# Mutating a nanobody against a DUF2750 domain-containing protein

Target, a DUF2750 domain-containing protein: MSQSGAEAAAFFRDVSQNSAVWLVRDDDGSPTHLSADGTRSLPFWSTSSRAQRAAKIWGHGLRIDSMALDTWCDHVLPDAARDGLVIGINWSGPRLVGWSFTPDEVVNRLAAARTVT

Starting nanobody (both chains numbered sequentially): EVQLVESGGGVVQPGGSLRLSCAASGFLFSIKNLYWYRQAAGIERELIASIKSSGRIDYVKSVKGRFTISRDNSENTMYLQMNSLRAEDTGLYYCAKARFFKRGGERLSPDDYLYWGQGTLVTVSS

A model of the two together, with the target as the first chain:
Amino acid sequence: MSQSGAEAAAFFRDVSQNSAVWLVRDDDGSPTHLSADGTRSLPFWSTSSRAQRAAKIWGHGLRIDSMALDTWCDHVLPDAARDGLVIGINWSGPRLVGWSFTPDEVVNRLAAARTVT
Amino acid sequence: EVQLVESGGGVVQPGGSLRLSCAASGFLFSIKNLYWYRQAAGIERELIASIKSSGRIDYVKSVKGRFTISRDNSENTMYLQMNSLRAEDTGLYYCAKARFFKRGGERLSPDDYLYWGQGTLVTVSS
Repeated sequence: MSQSGAEAAAFFRDVSQNSAVWLVRDDDGSPTHLSADGTRSLPFWSTSSRAQRAAKIWGHGLRIDSMALDTWCDHVLPDAARDGLVIGINWSGPRLVGWSFTPDEVVNRLAAARTVT
Repeated sequence: EVQLVESGGGVVQPGGSLRLSCAASGFLFSIKNLYWYRQAAGIERELIASIKSSGRIDYVKSVKGRFTISRDNSENTMYLQMNSLRAEDTGLYYCAKARFFKRGGERLSPDDYLYWGQGTLVTVSS
């Protein structure tokens, strides 16, 4: 399993167990990443420690925040879909790399993770 | 669906007051940054005030001290209290929500990254 694949699997396991999703932000909001193909990703993390590491890598002005998993699923994922955003999952490393999924695929993977347990 | 519905516009004499409301639905209101813009006839929409989810508030110079932005997260509603209104305040007032945070240096117009309400008309005339 690739490092990015392992990090994605950990995301779905962790948020299912802990019922929380973490993000990085400043007073103006959460940064996004625009890929060369024009896809814009909004990243999230499964634990506070993952989000803290990402905030340090991204910049000095970012802090962590969290929300309940059900709030994220009910509001954030549908809003991202309407906004044309995909969801970055547990991005890590010095260049903050990782997988992005559509909001619909995130819902499907969460459903699968809950069924396994 | 995202909905932003402005209300509270009307006709008022110079020096008068109005309170605008923006009722929001279809997104998690409490974590979003919100904006008031206005548009006079024949010119581009102008940002006039912002309120961040952090509580940070900013105004443009022309309204500072006269306008007060606020939000009520329990009602999913943003407000703009407008006092000491002037003829130059006449225009269509829009609330707006960002789709994503626009970084400094990105070449984006407001239409590229904001959702807009339908607007509410404010007319200040003697």

All structures and binding outcomes described here were computed rather than measured.

## Step 1: S54N/F100D

Following S54N/F100D, the nanobody was predicted to bind less tightly than the starting design. Its Ser54, in CDR2, had rested against target Asp27, and its Phe100, in CDR3, against target Arg40 and Leu85. The variant could not be placed reliably, and neither mutation could be blamed alone. The starting sequence remained the working design.

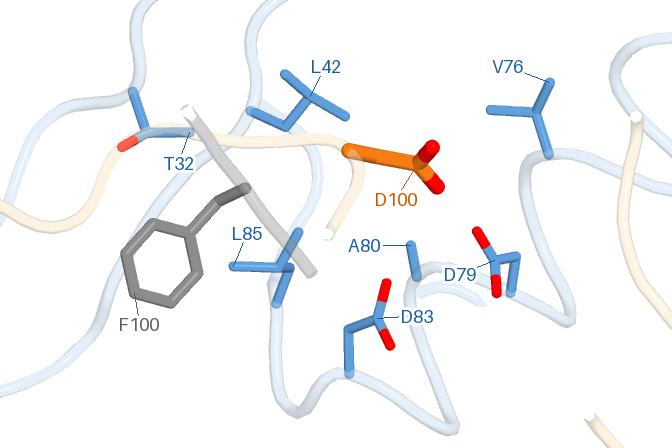
F100D overlaid on the earlier pose, with the old side chain gray, the new one orange, and target residues including Asp83 and Leu85 blue. Here and below, any dashes link polar atoms that lie close in one sampled model; some don't hold up in repeat predictions, and the text doesn't count them.

## Step 2: F100L

The predicted binding outlook for F100L was negative. Leucine kept this CDR3 position hydrophobic but gave up the flat ring that had lain against target Arg40 and Leu85. Hydrophobicity alone apparently could not reproduce that fit, though the new contacts were uncertain.

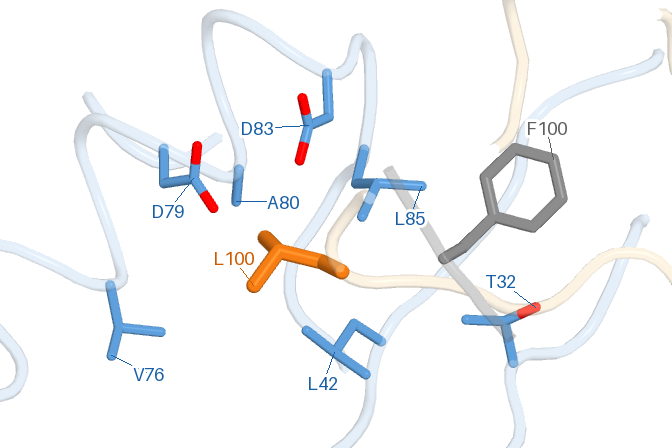
F100L overlaid on the earlier pose, near target Leu42, Val76 and Leu85.

## Step 3: F100E

Assessed for binding, the F100E variant was predicted to be weaker than the working design. No dependable pose emerged. Glutamate might have paired with target Arg40, but its charge plausibly suited the neighboring Leu85 and Asp83 poorly.

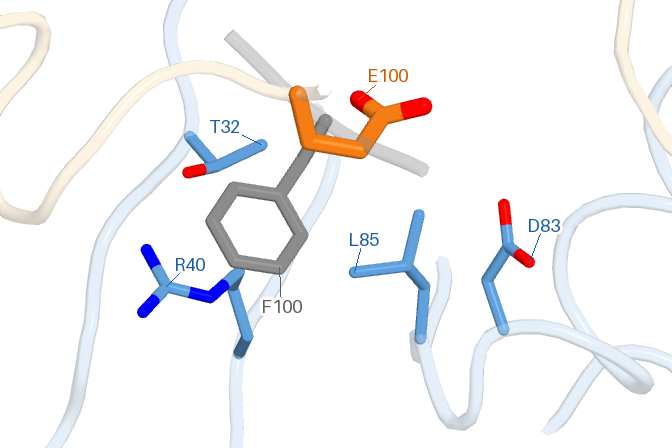
F100E with target Thr32, Arg40, Asp83 and Leu85.

## Step 4: G26S

What G26S did to predicted binding was weaken it. Binder Gly26, in CDR1, had only grazed target Asp79 and Arg82, and the variant's placement was unclear, so contacts did not explain the loss. Glycine allows backbone shapes that other residues resist, which may have mattered here.

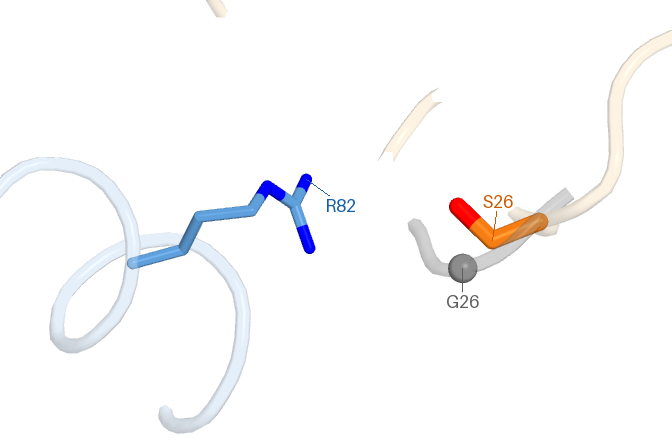
G26S beside target Arg82.

## Step 5: G26E

Following G26E, the nanobody was expected to bind less tightly than the working design. Glutamate brought a negative charge to a position near both Asp79 and Arg82 of the target, with no trustworthy pose resulting. Since neutral serine had also lost ground, removing glycine was a simpler explanation than charge.

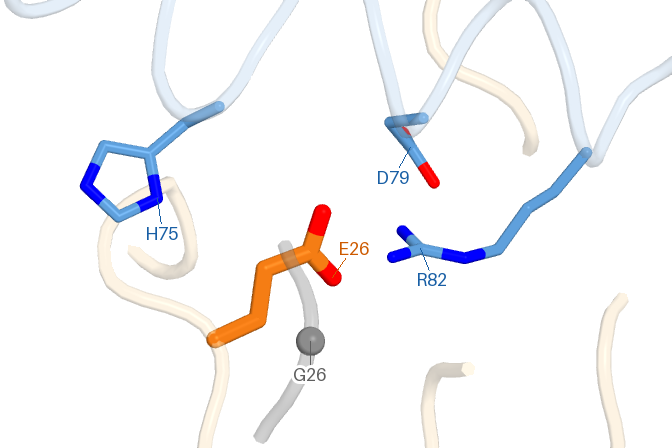
G26E overlaid on the earlier pose, near target His75, Asp79 and Arg82.

## Step 6: E106K

For E106K, the computed binding outlook was negative. Binder Glu106, in CDR3, had formed a salt bridge with target Arg40. Lysine's position was unresolved, but reversing the charge probably turned attraction into repulsion. The working design was still the starting sequence.

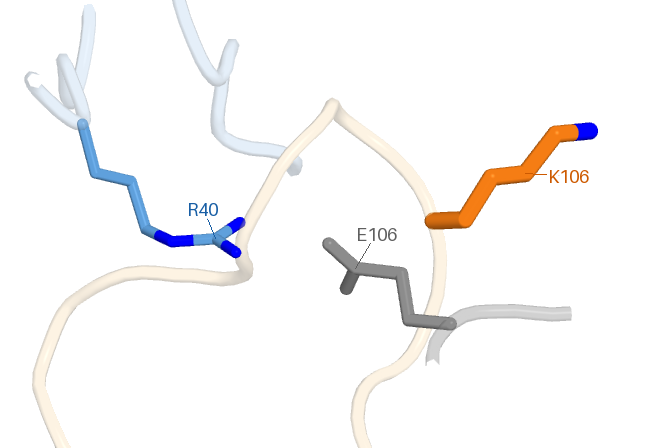
E106K overlaid on the earlier pose, beside target Arg40.

## Step 7: K32S

When its binding was modelled, the K32S variant held the target more strongly than the working design. Binder Lys32, in CDR1, had formed a salt bridge with target Asp79, whereas serine made no lasting contact.

Hydrogen bonds appeared elsewhere: from the binder's Ile31 backbone to target Arg25, from binder Asn33 to the target's Asp27 backbone, and between the backbones of binder Phe100 and target Ser30. Phe100 also left target Leu85. The shorter side chain may have let the loops settle into an arrangement worth more than the salt bridge. K32S was carried forward.

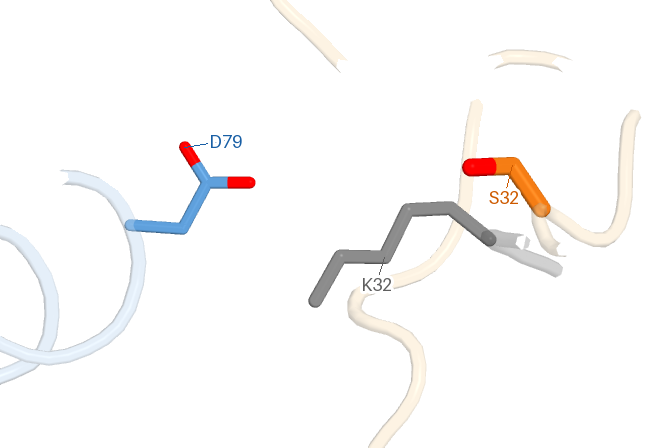
K32S beside target Asp79.

## Step 8: N33R/F101V

What N33R/F101V did to predicted binding was weaken it greatly. In CDR1, Asn33 had hydrogen-bonded to the target's Asp27 backbone, while in CDR3, Phe101 had nestled against target Thr32, Leu42, Asp83 and Leu85. Arginine may have been too long, or branched valine awkward in the loop, but no reliable structure or single mutation separated these possibilities.

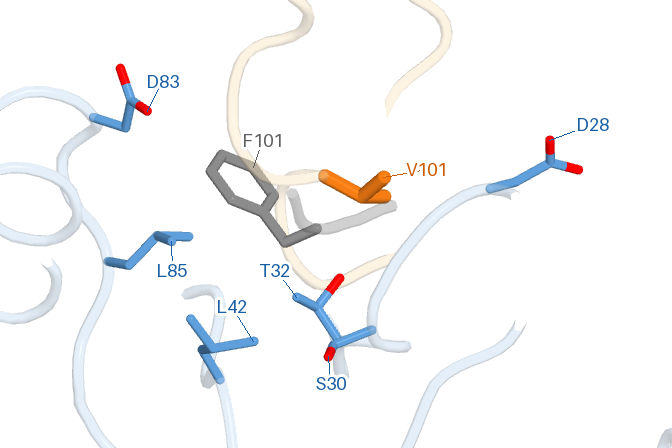
F101V overlaid on the earlier pose, near target Thr32, Leu42, Asp83 and Leu85.

## Step 9: S53D

Following S53D, predicted binding was looser than in the working design. Binder Ser53, in CDR2, had hydrogen-bonded to target Arg25. Aspartate can pair with arginine, but target Asp27 and Asp65 also lay nearby and may have repelled it. The variant's own contacts could not be established.

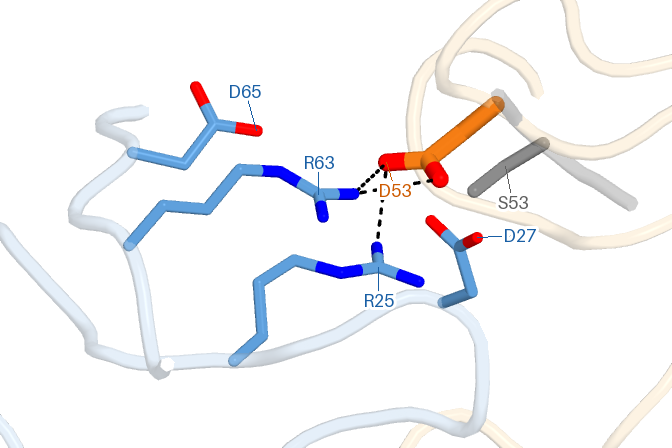
S53D among target Arg25, Asp27, Arg63 and Asp65.

## Step 10: F101L/R103L

The predicted binding outlook for F101L/R103L was strongly negative. In CDR3, Phe101 had covered the target patch around Leu42 and Leu85, and Arg103 had leaned on target Arg40 despite their like charges. Any relief from repulsion was apparently outweighed, perhaps by lost packing at either position. The variant lacked a convincing pose and was dropped.

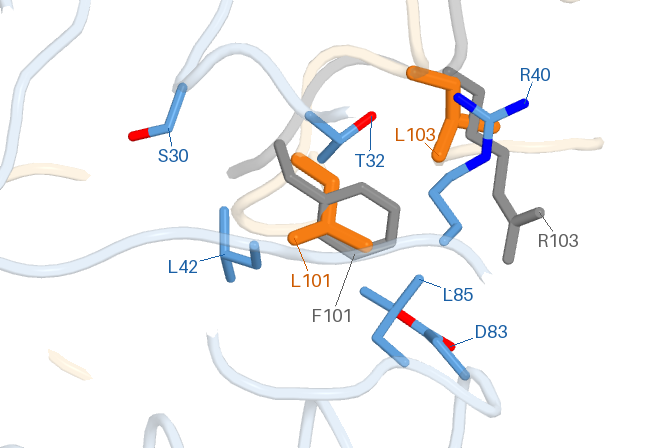
F101L/R103L with target Thr32, Arg40, Leu42 and Leu85.

## Step 11: K52N

Assessed against the target, the K52N variant was expected to bind less strongly than the working design. Binder Lys52, in CDR2, had made a salt bridge with target Asp28. Shorter, uncharged asparagine could not preserve that pairing, a likely cause of the loss even without a clear pose.

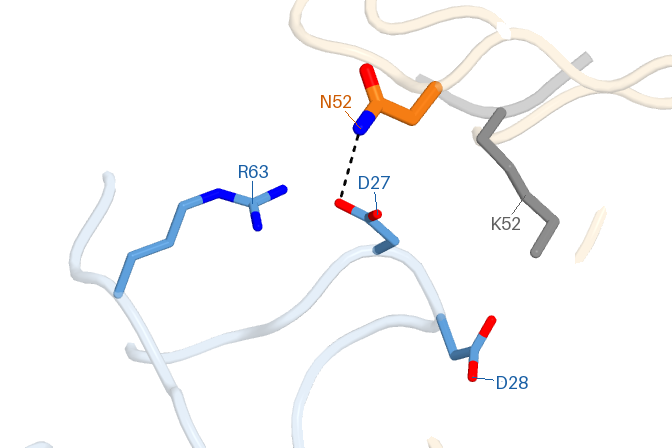
K52N with target Asp27, Asp28 and Arg63.

## Step 12: F100A/F101G

What F100A/F101G did to predicted binding was strengthen it. In the working design, Phe100 had contacted target Ser30, Leu42, Phe44 and Val76, and Phe101 had covered target Thr32, Leu42, Asp83 and Leu85. Now Ala100 sat against target Asp83 and hydrogen-bonded to it through the binder backbone, while Gly101 only brushed the surface.

Binder Lys102 gained packing against target Asp26, and the binder's Gly26 backbone bonded to target Arg82. Binder Asn33 switched from the target's Asp27 backbone back to that of Asp28. Binder Leu28 lost contact with target Thr71, and binder Ile31 lost its bond to target Arg25.

Removing both rings may have let CDR3 reseat in a way that earlier substitutions, each leaving one ring, had not. Neither mutation could be credited alone, and both joined K32S in the working design.

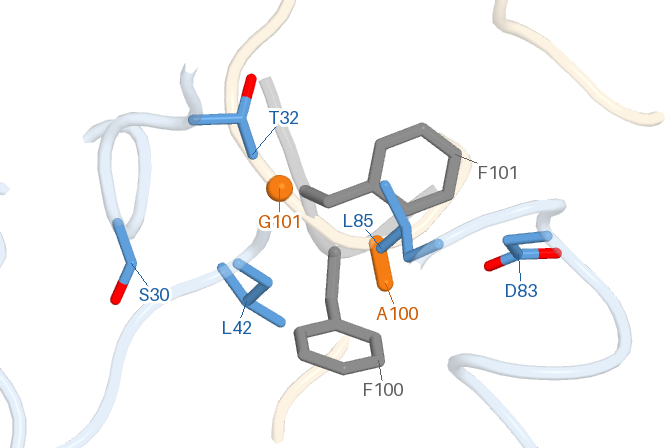
F100A/F101G with the old binder overlaid on the new pose, near target Ser30, Thr32, Leu42 and Asp83.

## Step 13: G101S/K102S

Following G101S/K102S, the nanobody was predicted to bind far less tightly. Its Lys102 had stretched along the target loop from Asp26 to Pro31, forming a salt bridge with Asp26 and using its backbone to hydrogen-bond with Ser30 and Thr32. Serine lacked that reach and charge, although replacing the lightly contacting Gly101 could also have distorted CDR3. No pose was secure enough to tell, and the pair was discarded.

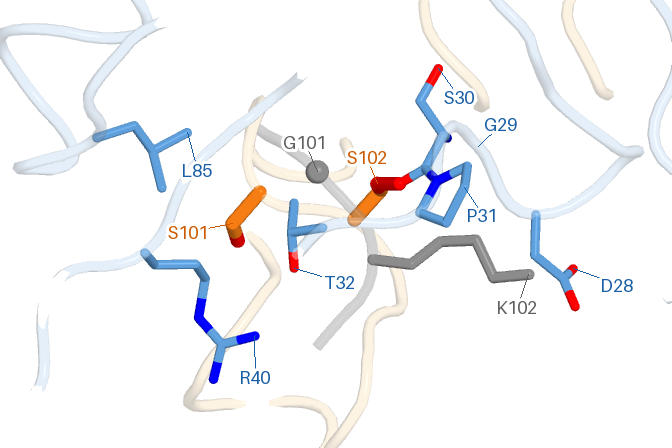
G101S/K102S near target Asp28, Gly29, Ser30, Pro31 and Thr32.

## Step 14: L28H/R103K

For L28H/R103K, the computed binding outlook was sharply negative. Leu28, in CDR1, had rested on target His75, its backbone bonded to target Asp79. Arg103, in CDR3, had touched target Arg40 and hydrogen-bonded to the target's Asp83 backbone. Histidine is more polar than leucine, and lysine lacks arginine's broad hydrogen-bonding group, so either could have contributed. The new contacts remained undetermined.

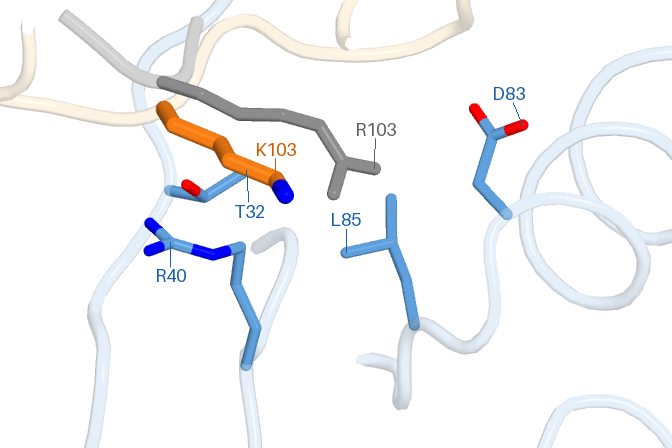
R103K with target Thr32, Arg40, Asp83 and Leu85.

## Step 15: F27W

When its binding was modelled, the F27W variant held the target far more strongly than the working design. Like phenylalanine before it, this CDR1 tryptophan merely skimmed target Asp79 and Arg82. Binder Ser54 gained a hydrogen bond to the target's Asp27 backbone, but contacts did not readily explain so large a gain. The bigger ring may have steadied CDR1 from within. F27W was kept.

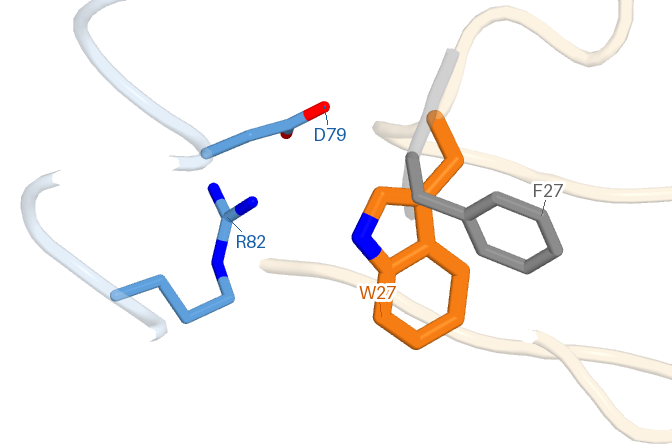
F27W near target Asp79 and Arg82.

## The final design and what the predictions favored

The best design carried F27W/K32S/F100A/F101G, with a confidently modelled interface and far stronger predicted binding than the start.

Final sequence: EVQLVESGGGVVQPGGSLRLSCAASGWLFSISNLYWYRQAAGIERELIASIKSSGRIDYVKSVKGRFTISRDNSENTMYLQMNSLRAEDTGLYYCAKARAGKRGGERLSPDDYLYWGQGTLVTVSS

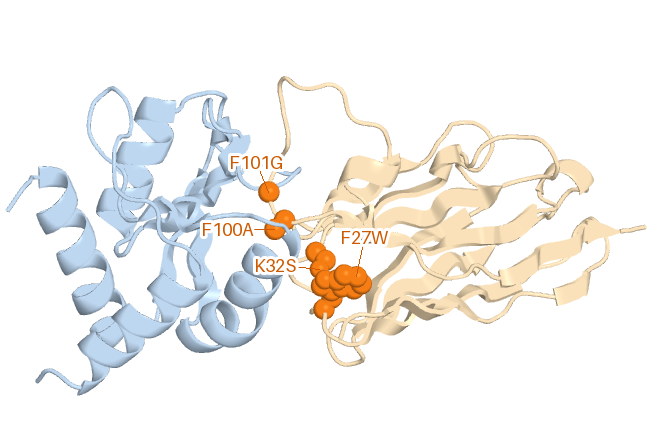
The whole final complex, with the target pale blue, the binder pale orange and side chains that differ from the start as orange spheres.

The predictions favored a binder that gripped the target's acidic loop with positive side chains and hydrogen bonds. Binder Lys52 and Lys102 paired with target Asp28 and Asp26, while the binder's small polar Asn33, Ser53 and Ser54 bonded to the loop backbone or target Arg25. Binder Glu106 and Arg103 met target Arg40. Along the target's helical surface, binder Leu28 and Val2 supplied nonpolar packing against His75 and Arg82, and binder Arg99, Ala100 and Tyr115 gathered around target Asp83.

Within the binder, the predictions also favored glycine at 26, tryptophan at 27, serine at 32 and the small Ala100–Gly101 pair, perhaps for loop shape more than direct contact. They disfavored acidic residues at 26, 53 and 100, losing the charge at 52, and reversing it at 106. Replacing Leu28, Asn33, Lys102 or Arg103 also looked risky, though that evidence came only from paired mutations.